A membrane transporter offers a binder an awkward surface: its helices are largely greasy, yet hydroxyls, amides and the occasional charge lie among the hydrocarbon. A partner must cover the nonpolar stretches without burying a polar group unpaired. Here the target is the sugar transporter SWEET1 from Bugula neritina, and the binder is a miniprotein of 70 residues that meets it with two helices. All complexes are computer models, and every binding outcome is a prediction drawn from them, not a measurement.

Target sequence: MEDGEYTLLDYVSSVAAFSSILYYATGWPLVWRVTKRRDTGIISTFPYVALLTNCTVWTLYGKLADNFVLKLVNFVGASHQIVYILVLYYYSKSKRLFNMQLLYSVMFIAGIFSYSYLT

Starting binder: MKKKKKKKKNKKKKKKKKIKKKLKIYIYFIYQKLMLIPSHLRYLNGGISPIDFDIAHLKEFISSLIMMSL

Here is the predicted structure of the unmutated complex.
């Protein structure tokens, strides 16, 4: 029973890691298209900022819970979102809303880290 | 003896709960990512409105925070 639980846990964690990496990789067509066109088009920045924020918080969660898989996968995820955000920022014509999203993201992350440190 | 047995039972129960939570988190990631992969590709090709995709990611962000707290 317990050996089966650990084997199942390893299997499910591997599938979760693989599916997560696959999803993060679907953003590479974004980089290719935006760079080639030199224009962001209709692409909103919010999904990528939200994902960066989420991945960063999950990386912290993984560190605090001593969960290497969560920490590694979400660190990779955050790295991918940073790349996508940089590409979008460079080619964006209007940066006002984008700057607000980044500011809120930074403030939220700082709050979570401060709360974690104090508790 | 009774206190030692109760403490050992509580420790075993806590360990099982911790494993169960890890499993829930991994399954949540799998489900979320498998749903988002086709949505993201469709979004990049113009098949989903930007506002609908923004709302979807807001929902997933909130859901993620709830999952962390459980």
């Amino acid at each position: 029973m317990e050996d089966g639980e650990y084997t199942l846990l390893d299997y499910v964690s591997s599938v979760a890691a693989f599916s997560s990496i696959l999803y993060y990789a679907t953003g590479w067509p974004l980089v290719w298209r935006v760079t080639k066109r030199r224009d962001t088009g209709i692409i909103s920045t919010f999904p990528y900022v939200a994902l960066l924020t989420n991945c960063t918080v999950w990386t912290l969660y993984g560190k605090l819970a001593d969960n290497f898989v969560l920490k590694l996968v979400n660190f990779v995820g955050a790295s991918h979102q940073i790349v996508y955000i940089l590409v979008l920022y460079y080619y964006s014509k209007s940066k006002r809303l984008f700057n607000m999203q980044l500011l809120y993201s930074v403030m939220f992350i700082a709050g979570i880290f401060s709360y974690s440190y104090l508790t | 003896m009774k206190k030692k047995k109760k403490k050992k039972k509580n420790k075993k129960k806590k360990k099982k709960k911790k494993i169960k939570k890890k499993l829930k988190i991994y399954i949540y990631f799998i489900y979320q990512k498998l749903m988002l992969i086709p949505s993201h590709l469709r979004y990049l090709n113009g098949g989903i409105s930007p506002i609908d995709f923004d709302i979807a990611h807001l929902k997933e962000f909130i859901s993620s925070l709830i999952m962390m707290s459980l």

Each round makes substitutions in the running best, initially the starting binder.

Round 1 combines K12→R, L58→P and F61→M. In the binder's first helix, K12 only grazes target E2; in its second, L58 rests on target F46, and F61 on target T53, N54 and F108. The predicted loss is large, and the substitutions are dropped. No reliable pose emerges. Proline, lacking a backbone NH, may disrupt the second helix, though its effect is not isolated.

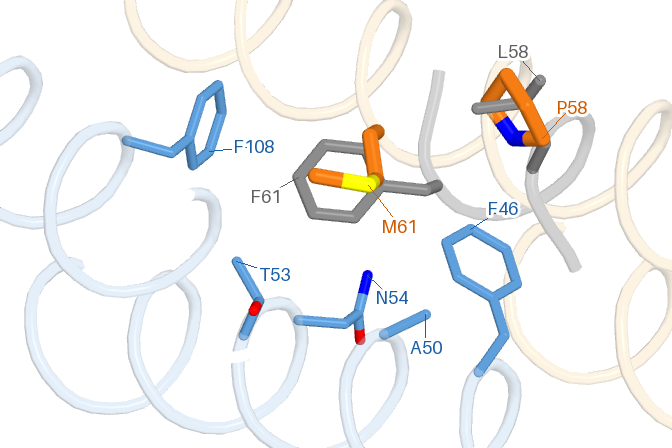
F61→M and L58→P near target F46, T53, N54 and F108, with old side chains gray, new ones orange and target residues blue. Dashes in these pictures mark polar contacts in a single prediction; the description keeps to bonds found in a majority of the models.

Round 2 pairs K22→Q, at a first-helix position touching target L9, with F61→Y, at the ring beside target F108. The variant scores far below the running best. Glutamine keeps the L9 contact, but the tyrosine leaves F108 for target I109 and I112, hydrogen-bonding to the I109 backbone. Binder L65 also loses F108, so the hydroxyl may unsettle local packing.

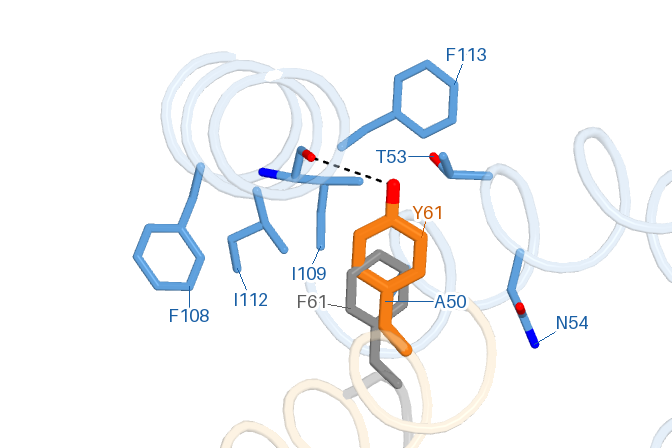
F61→Y among target T53, N54, F108, I109 and I112.

Round 3 makes K22→D, I37→F and L44→E along the first helix. Binder K22 touches target L9, I37 lies against target L22, Y23 and T26, and L44 meets target L30 and hydrogen-bonds through its backbone to target R33. Together they are predicted to improve binding, and all are carried forward. The aspartate hydrogen-bonds to target N67, the phenylalanine covers the same patch as the isoleucine, and the glutamate forms a salt bridge with R33. Better polar pairing plausibly outweighs the hydrogen bonds that binder H40 loses to target T26 and Y48.

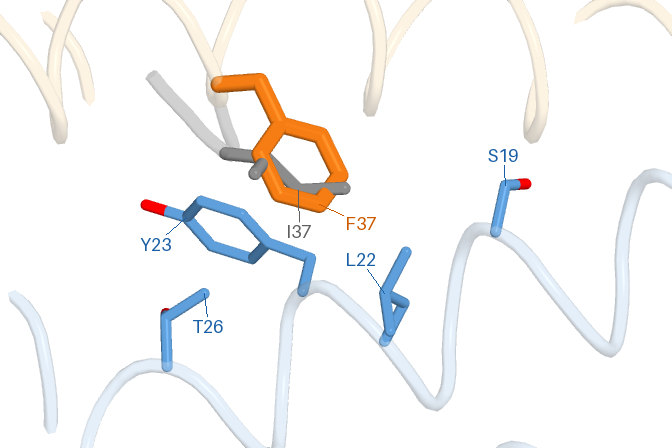
I37→F beside target L22, Y23 and T26.

Round 4 brings I19→K and K21→R. Binder I19 packs against target Y6 and L9, while K21 scarcely reaches target Y61. The result is expected to be a stronger binder and becomes the running best. Lysine preserves the packing and adds a hydrogen bond to Y6, and arginine makes one to Y61. Long side chains with polar tips seem suited to these tyrosines, though either substitution could account for the gain.

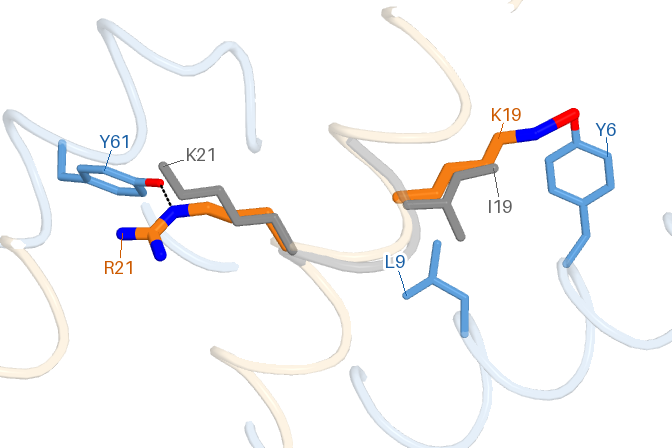
I19→K and K21→R with target Y6, L9 and Y61.

Round 5 exchanges aromatics, Y28→F and F53→Y. Binder Y28 has no lasting contact, and F53, in the second helix, sits on target P47. A predicted gain follows, and both are kept. The phenylalanine packs on target W58, as binder S64 and M67 now do, while the tyrosine retains P47 and hydrogen-bonds to target Y23. The pair may work by removing a hydroxyl where packing is available and adding one where a partner waits.

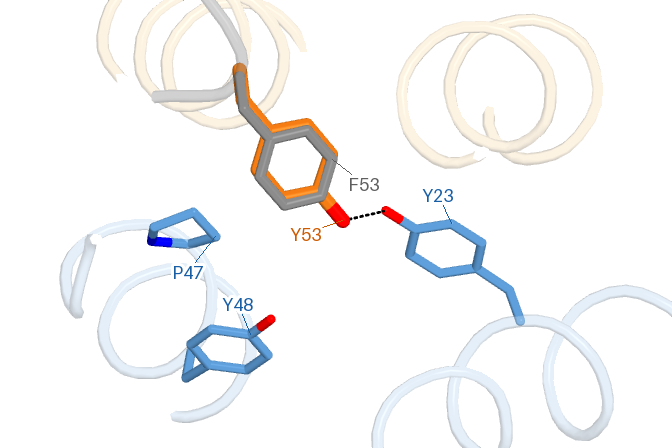
F53→Y beside target Y23, P47 and Y48.

Round 6 tests K6→N and K13→E, early in the first helix, where neither lysine holds a steady contact. Predicted binding is essentially unchanged, and the running best stands. The replacements also stay clear of the target, which probably explains why even a charge reversal matters little.

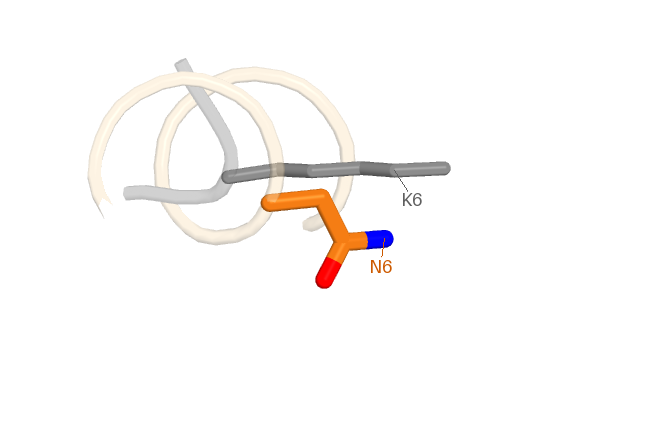
K6→N, with no target residue close enough to draw.

In round 7, K19→I and L23→K replace the binder's lysine on target Y6 and L9 and its leucine on target L9 and V12. The variant scores level with the running best and is not adopted. Isoleucine holds only L9, and the new lysine shifts to target L8, suggesting that this end of the site accepts several arrangements.

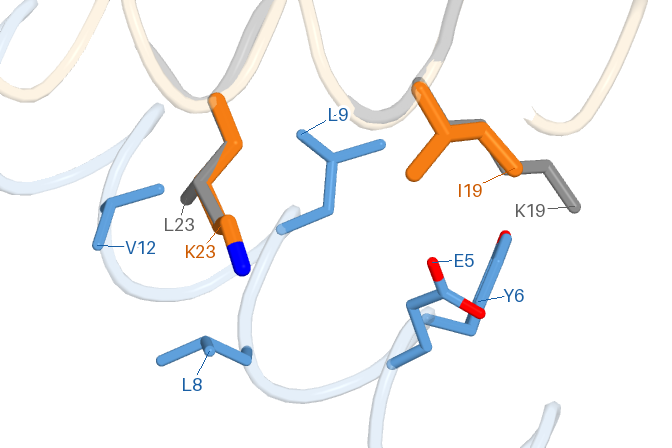
K19→I and L23→K near target Y6, L8, L9 and V12.

Round 8 makes K13→E, I27→L and M35→K. Of these binder residues, only I27 reaches the target, brushing V12. No real change in binding is predicted, so the running best remains. Leucine settles against V12, and the other replacements remain unengaged. Contacts lost elsewhere, at target D66 and W58, may offset any benefit.

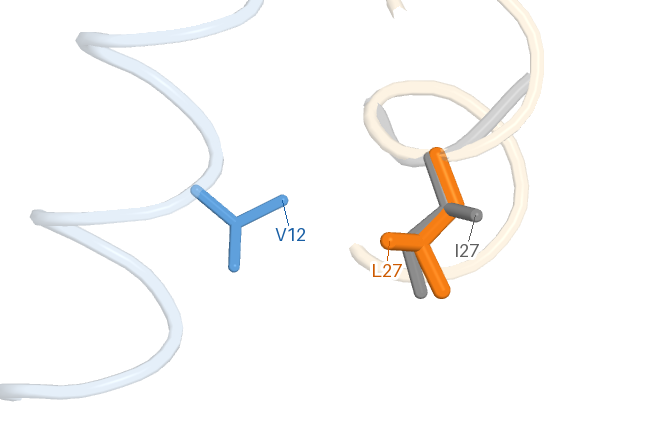
I27→L next to target V12.

Round 9 introduces F29→H, F37→L and H57→Y. Binder F29 packs on target W58, L70 and N74, and F37 on target L22 and Y23; H57 hydrogen-bonds to Y23 and touches target P47 and L51. The combination is predicted to impair binding severely and is discarded. The new histidine hydrogen-bonds to N74, the leucine loses L22, and the tyrosine keeps its predecessor's contacts while adding target F46. A polar ring in greasy surroundings may cost more than its hydrogen bond returns, but the blame cannot be divided.

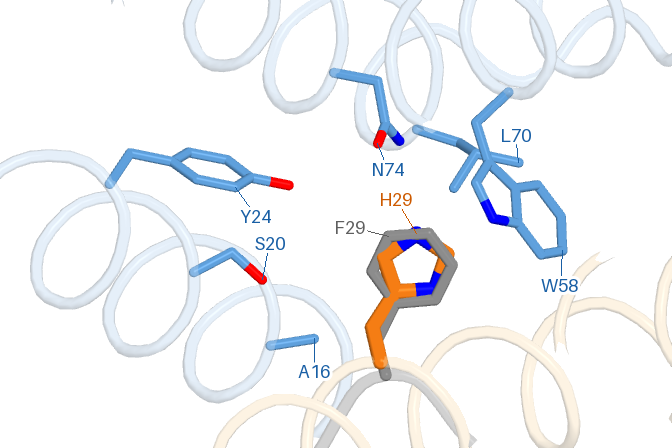
F29→H among target Y24, W58, L70 and N74.

Round 10 couples Y43→D with F61→I. Binder Y43 skims target I43 and S44, and F61 spans target T53, N54 and F108. Predicted binding is greatly reduced, and neither is retained. Aspartate finds no steady partner, while isoleucine touches only target A50. The shorter, branched side chain probably cannot fill the ring's place.

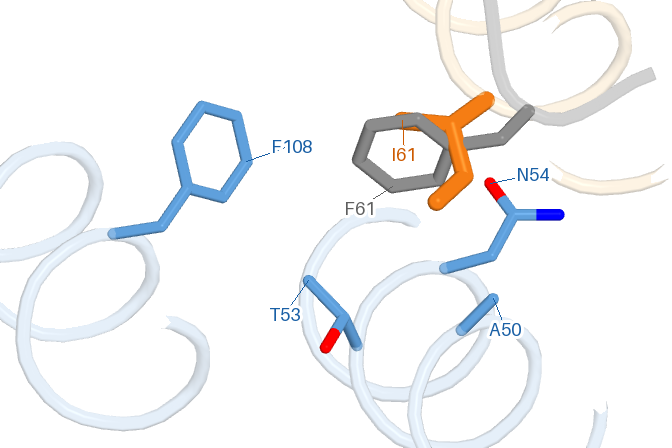
F61→I near target A50, T53, N54 and F108.

Round 11 makes H40→N and D54→M. Binder H40 lies on target Y23 and T26, and D54 hydrogen-bonds to target S44 beside F46. This variant is expected to be a far weaker binder and is set aside. Modeling yields no dependable placement, so explanation is tentative, but methionine cannot reproduce a carboxylate's grip on a serine.

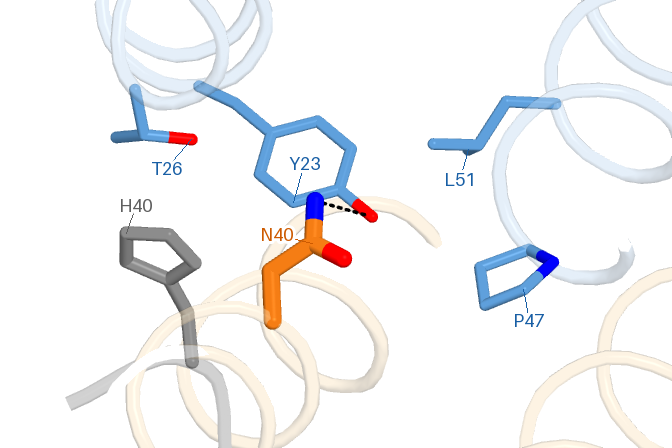
H40→N near target Y23, T26, P47 and L51.

Round 12 applies F29→Y to the binder's ring against target W58, L70 and N74, and D54→V to its partner for target S44. The pair scores far below the running best, which stays. Again the pose is uncertain. Both losing rounds at position 54 remove the carboxylate, and both at 29 add polarity, so either could be responsible.

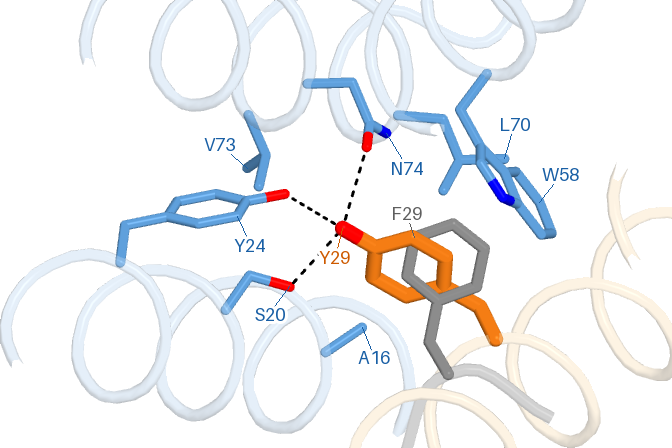
F29→Y among target Y24, W58, L70 and N74.

Round 13 combines Y26→E and F37→Y. Binder Y26 stretches across target L9, V12, S13 and A16 and hydrogen-bonds to N67; F37 covers target L22 and Y23. A large loss is predicted, and both are dropped. Glutamate gives up L9 and N67, and the new tyrosine trades L22 for target T26. Placing a charge against a mostly nonpolar helix face is a likely cost.

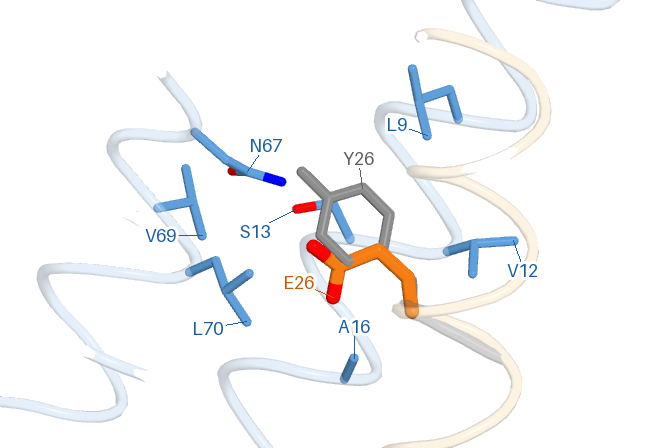
Y26→E with target L9, V12, S13, A16 and N67.

Round 14 makes R21→N, E44→W and F61→E. Binder R21 hydrogen-bonds to target Y61, E44 pairs with target R33, and F61 packs on target T53, N54 and F108. Predicted binding falls steeply, leaving the running best in place. Asparagine preserves the hydrogen bond, but tryptophan replaces the salt bridge with packing on target P29, L30 and R33, and the new glutamate hardly touches the target. Losing the ion pair, the ring or both could explain the result.

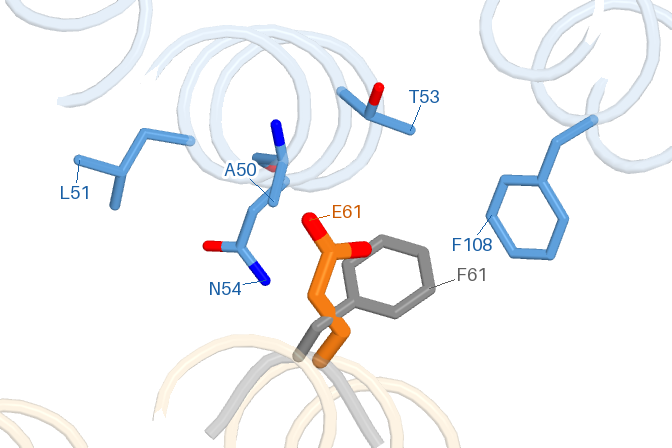
F61→E near target A50, T53, N54 and F108.

Round 15 tries K19→I, M35→K and Y53→L. Binder K19 engages target Y6 and L9, M35 has no steady contact, and Y53 rests on target P47 while hydrogen-bonding to Y23. The variant scores about the same and is not carried forward. Position 35 stays free, and isoleucine and leucine keep the packing without the hydrogen bonds, which therefore appear dispensable here.

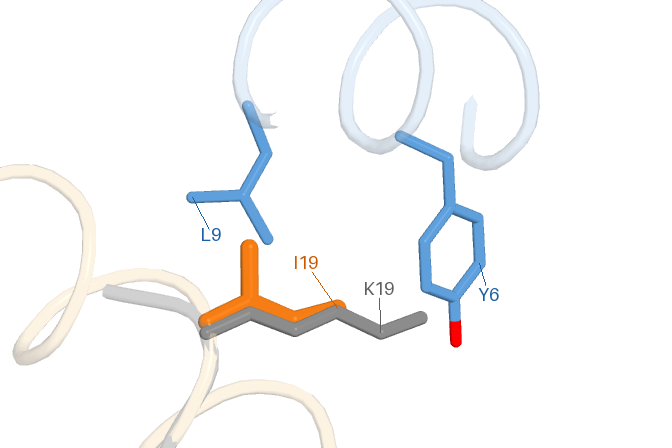
K19→I beside target Y6 and L9.

Round 16 joins L23→K, I27→L and M68→I. Binder L23 contacts target L9 and V12, I27 grazes V12, and M68, late in the second helix, lies on target V57 and W58. The set is predicted to impair binding and is not kept. Lysine makes only glancing contact, leucine packs on V12, and isoleucine loses V57. Since the first two substitutions appeared separately in neutral rounds, suspicion falls on the shorter reach at 68.

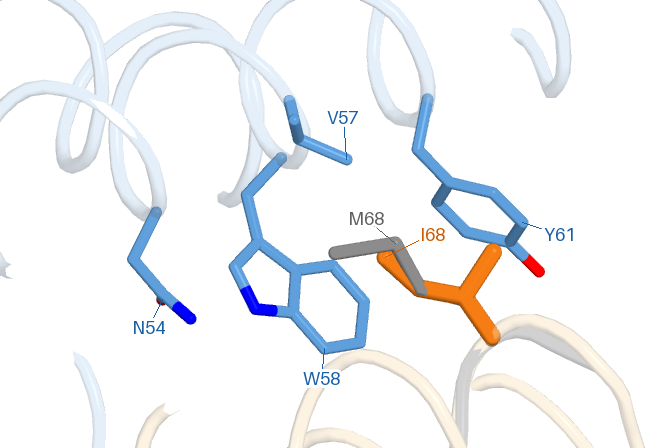
M68→I near target V57 and W58.

Round 17 makes Y53→E and S64→N. Binder Y53 engages target P47 and Y23, while S64 hydrogen-bonds to target N54 and W58. The predicted loss is large, and the running best holds. With no trustworthy pose, contacts cannot explain it. Position 53 tolerated leucine but may not tolerate charge, and asparagine may crowd the serine's place.

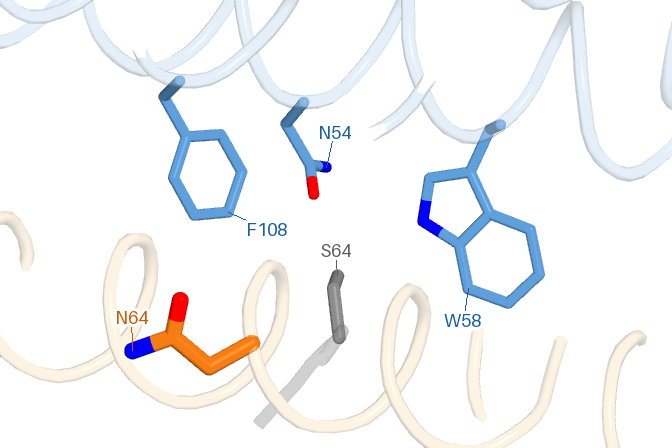
S64→N, overlaid on the earlier design's pose, with target N54, W58 and F108.

Round 18 combines K18→Q, I30→A and F61→W. Binder K18 hydrogen-bonds to the backbone of target D66, I30 packs on target V15 and A16, and F61 on target T53, N54 and F108. A much weaker binder is expected, and the substitutions are rejected. Glutamine loses D66 and alanine barely reaches its neighbors, whereas tryptophan keeps the old ring's partners. The loss may come from those vacated contacts or from tryptophan's extra bulk.

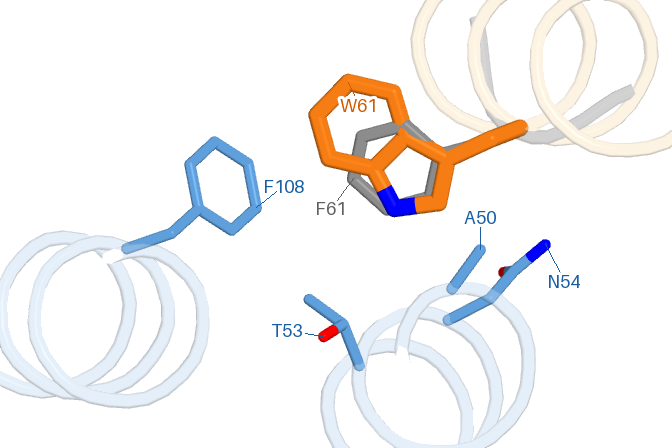
F61→W among target A50, T53, N54 and F108.

The best design overall comes from round 5 and carries I19→K, K21→R, K22→D, Y28→F, I37→F, L44→E and F53→Y. Its modeled interface is confident, and it is predicted to bind far better than the starting binder.

Final binder: MKKKKKKKKNKKKKKKKKKKRDLKIYIFFIYQKLMLFPSHLRYENGGISPIDYDIAHLKEFISSLIMMSL

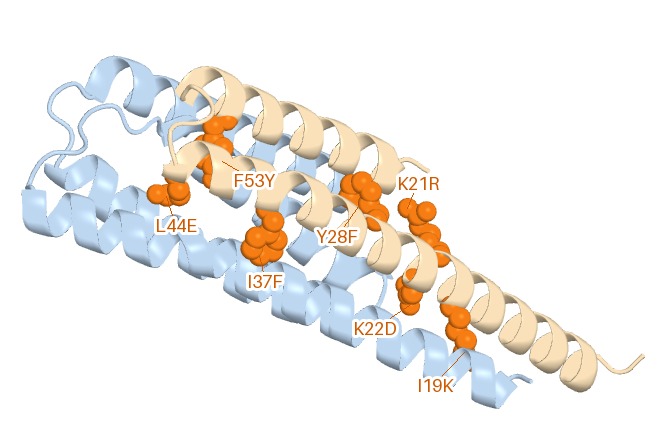
The final complex, with the target pale blue, the binder pale orange and side chains that differ from the start as orange spheres.

For this target, the predictions favor an aromatic core: binder Y26 along target L9 to A16, F29 against target W58 and L70, F37 on target L22 and Y23, and F61 beside target F108. Every round that alters binder F61 brings a large predicted loss, although always alongside other substitutions. Nonpolar side chains with enough reach, as at binder I30 and M68, appear to complete the packing.

Around that core, the models favor matched polar groups: binder D54 for target S44, a small S64 for target N54 and W58, E44 for target R33, D22 for target N67, and R21 for target Y61. Binder positions 6, 13 and 35 seem permissive, while 19 and 53 accept polar-tipped or nonpolar side chains that preserve packing. The predictions argue against proline within the second helix, charge or added polarity on the core rings, and nonpolar replacements for the carboxylates at binder 44 and 54.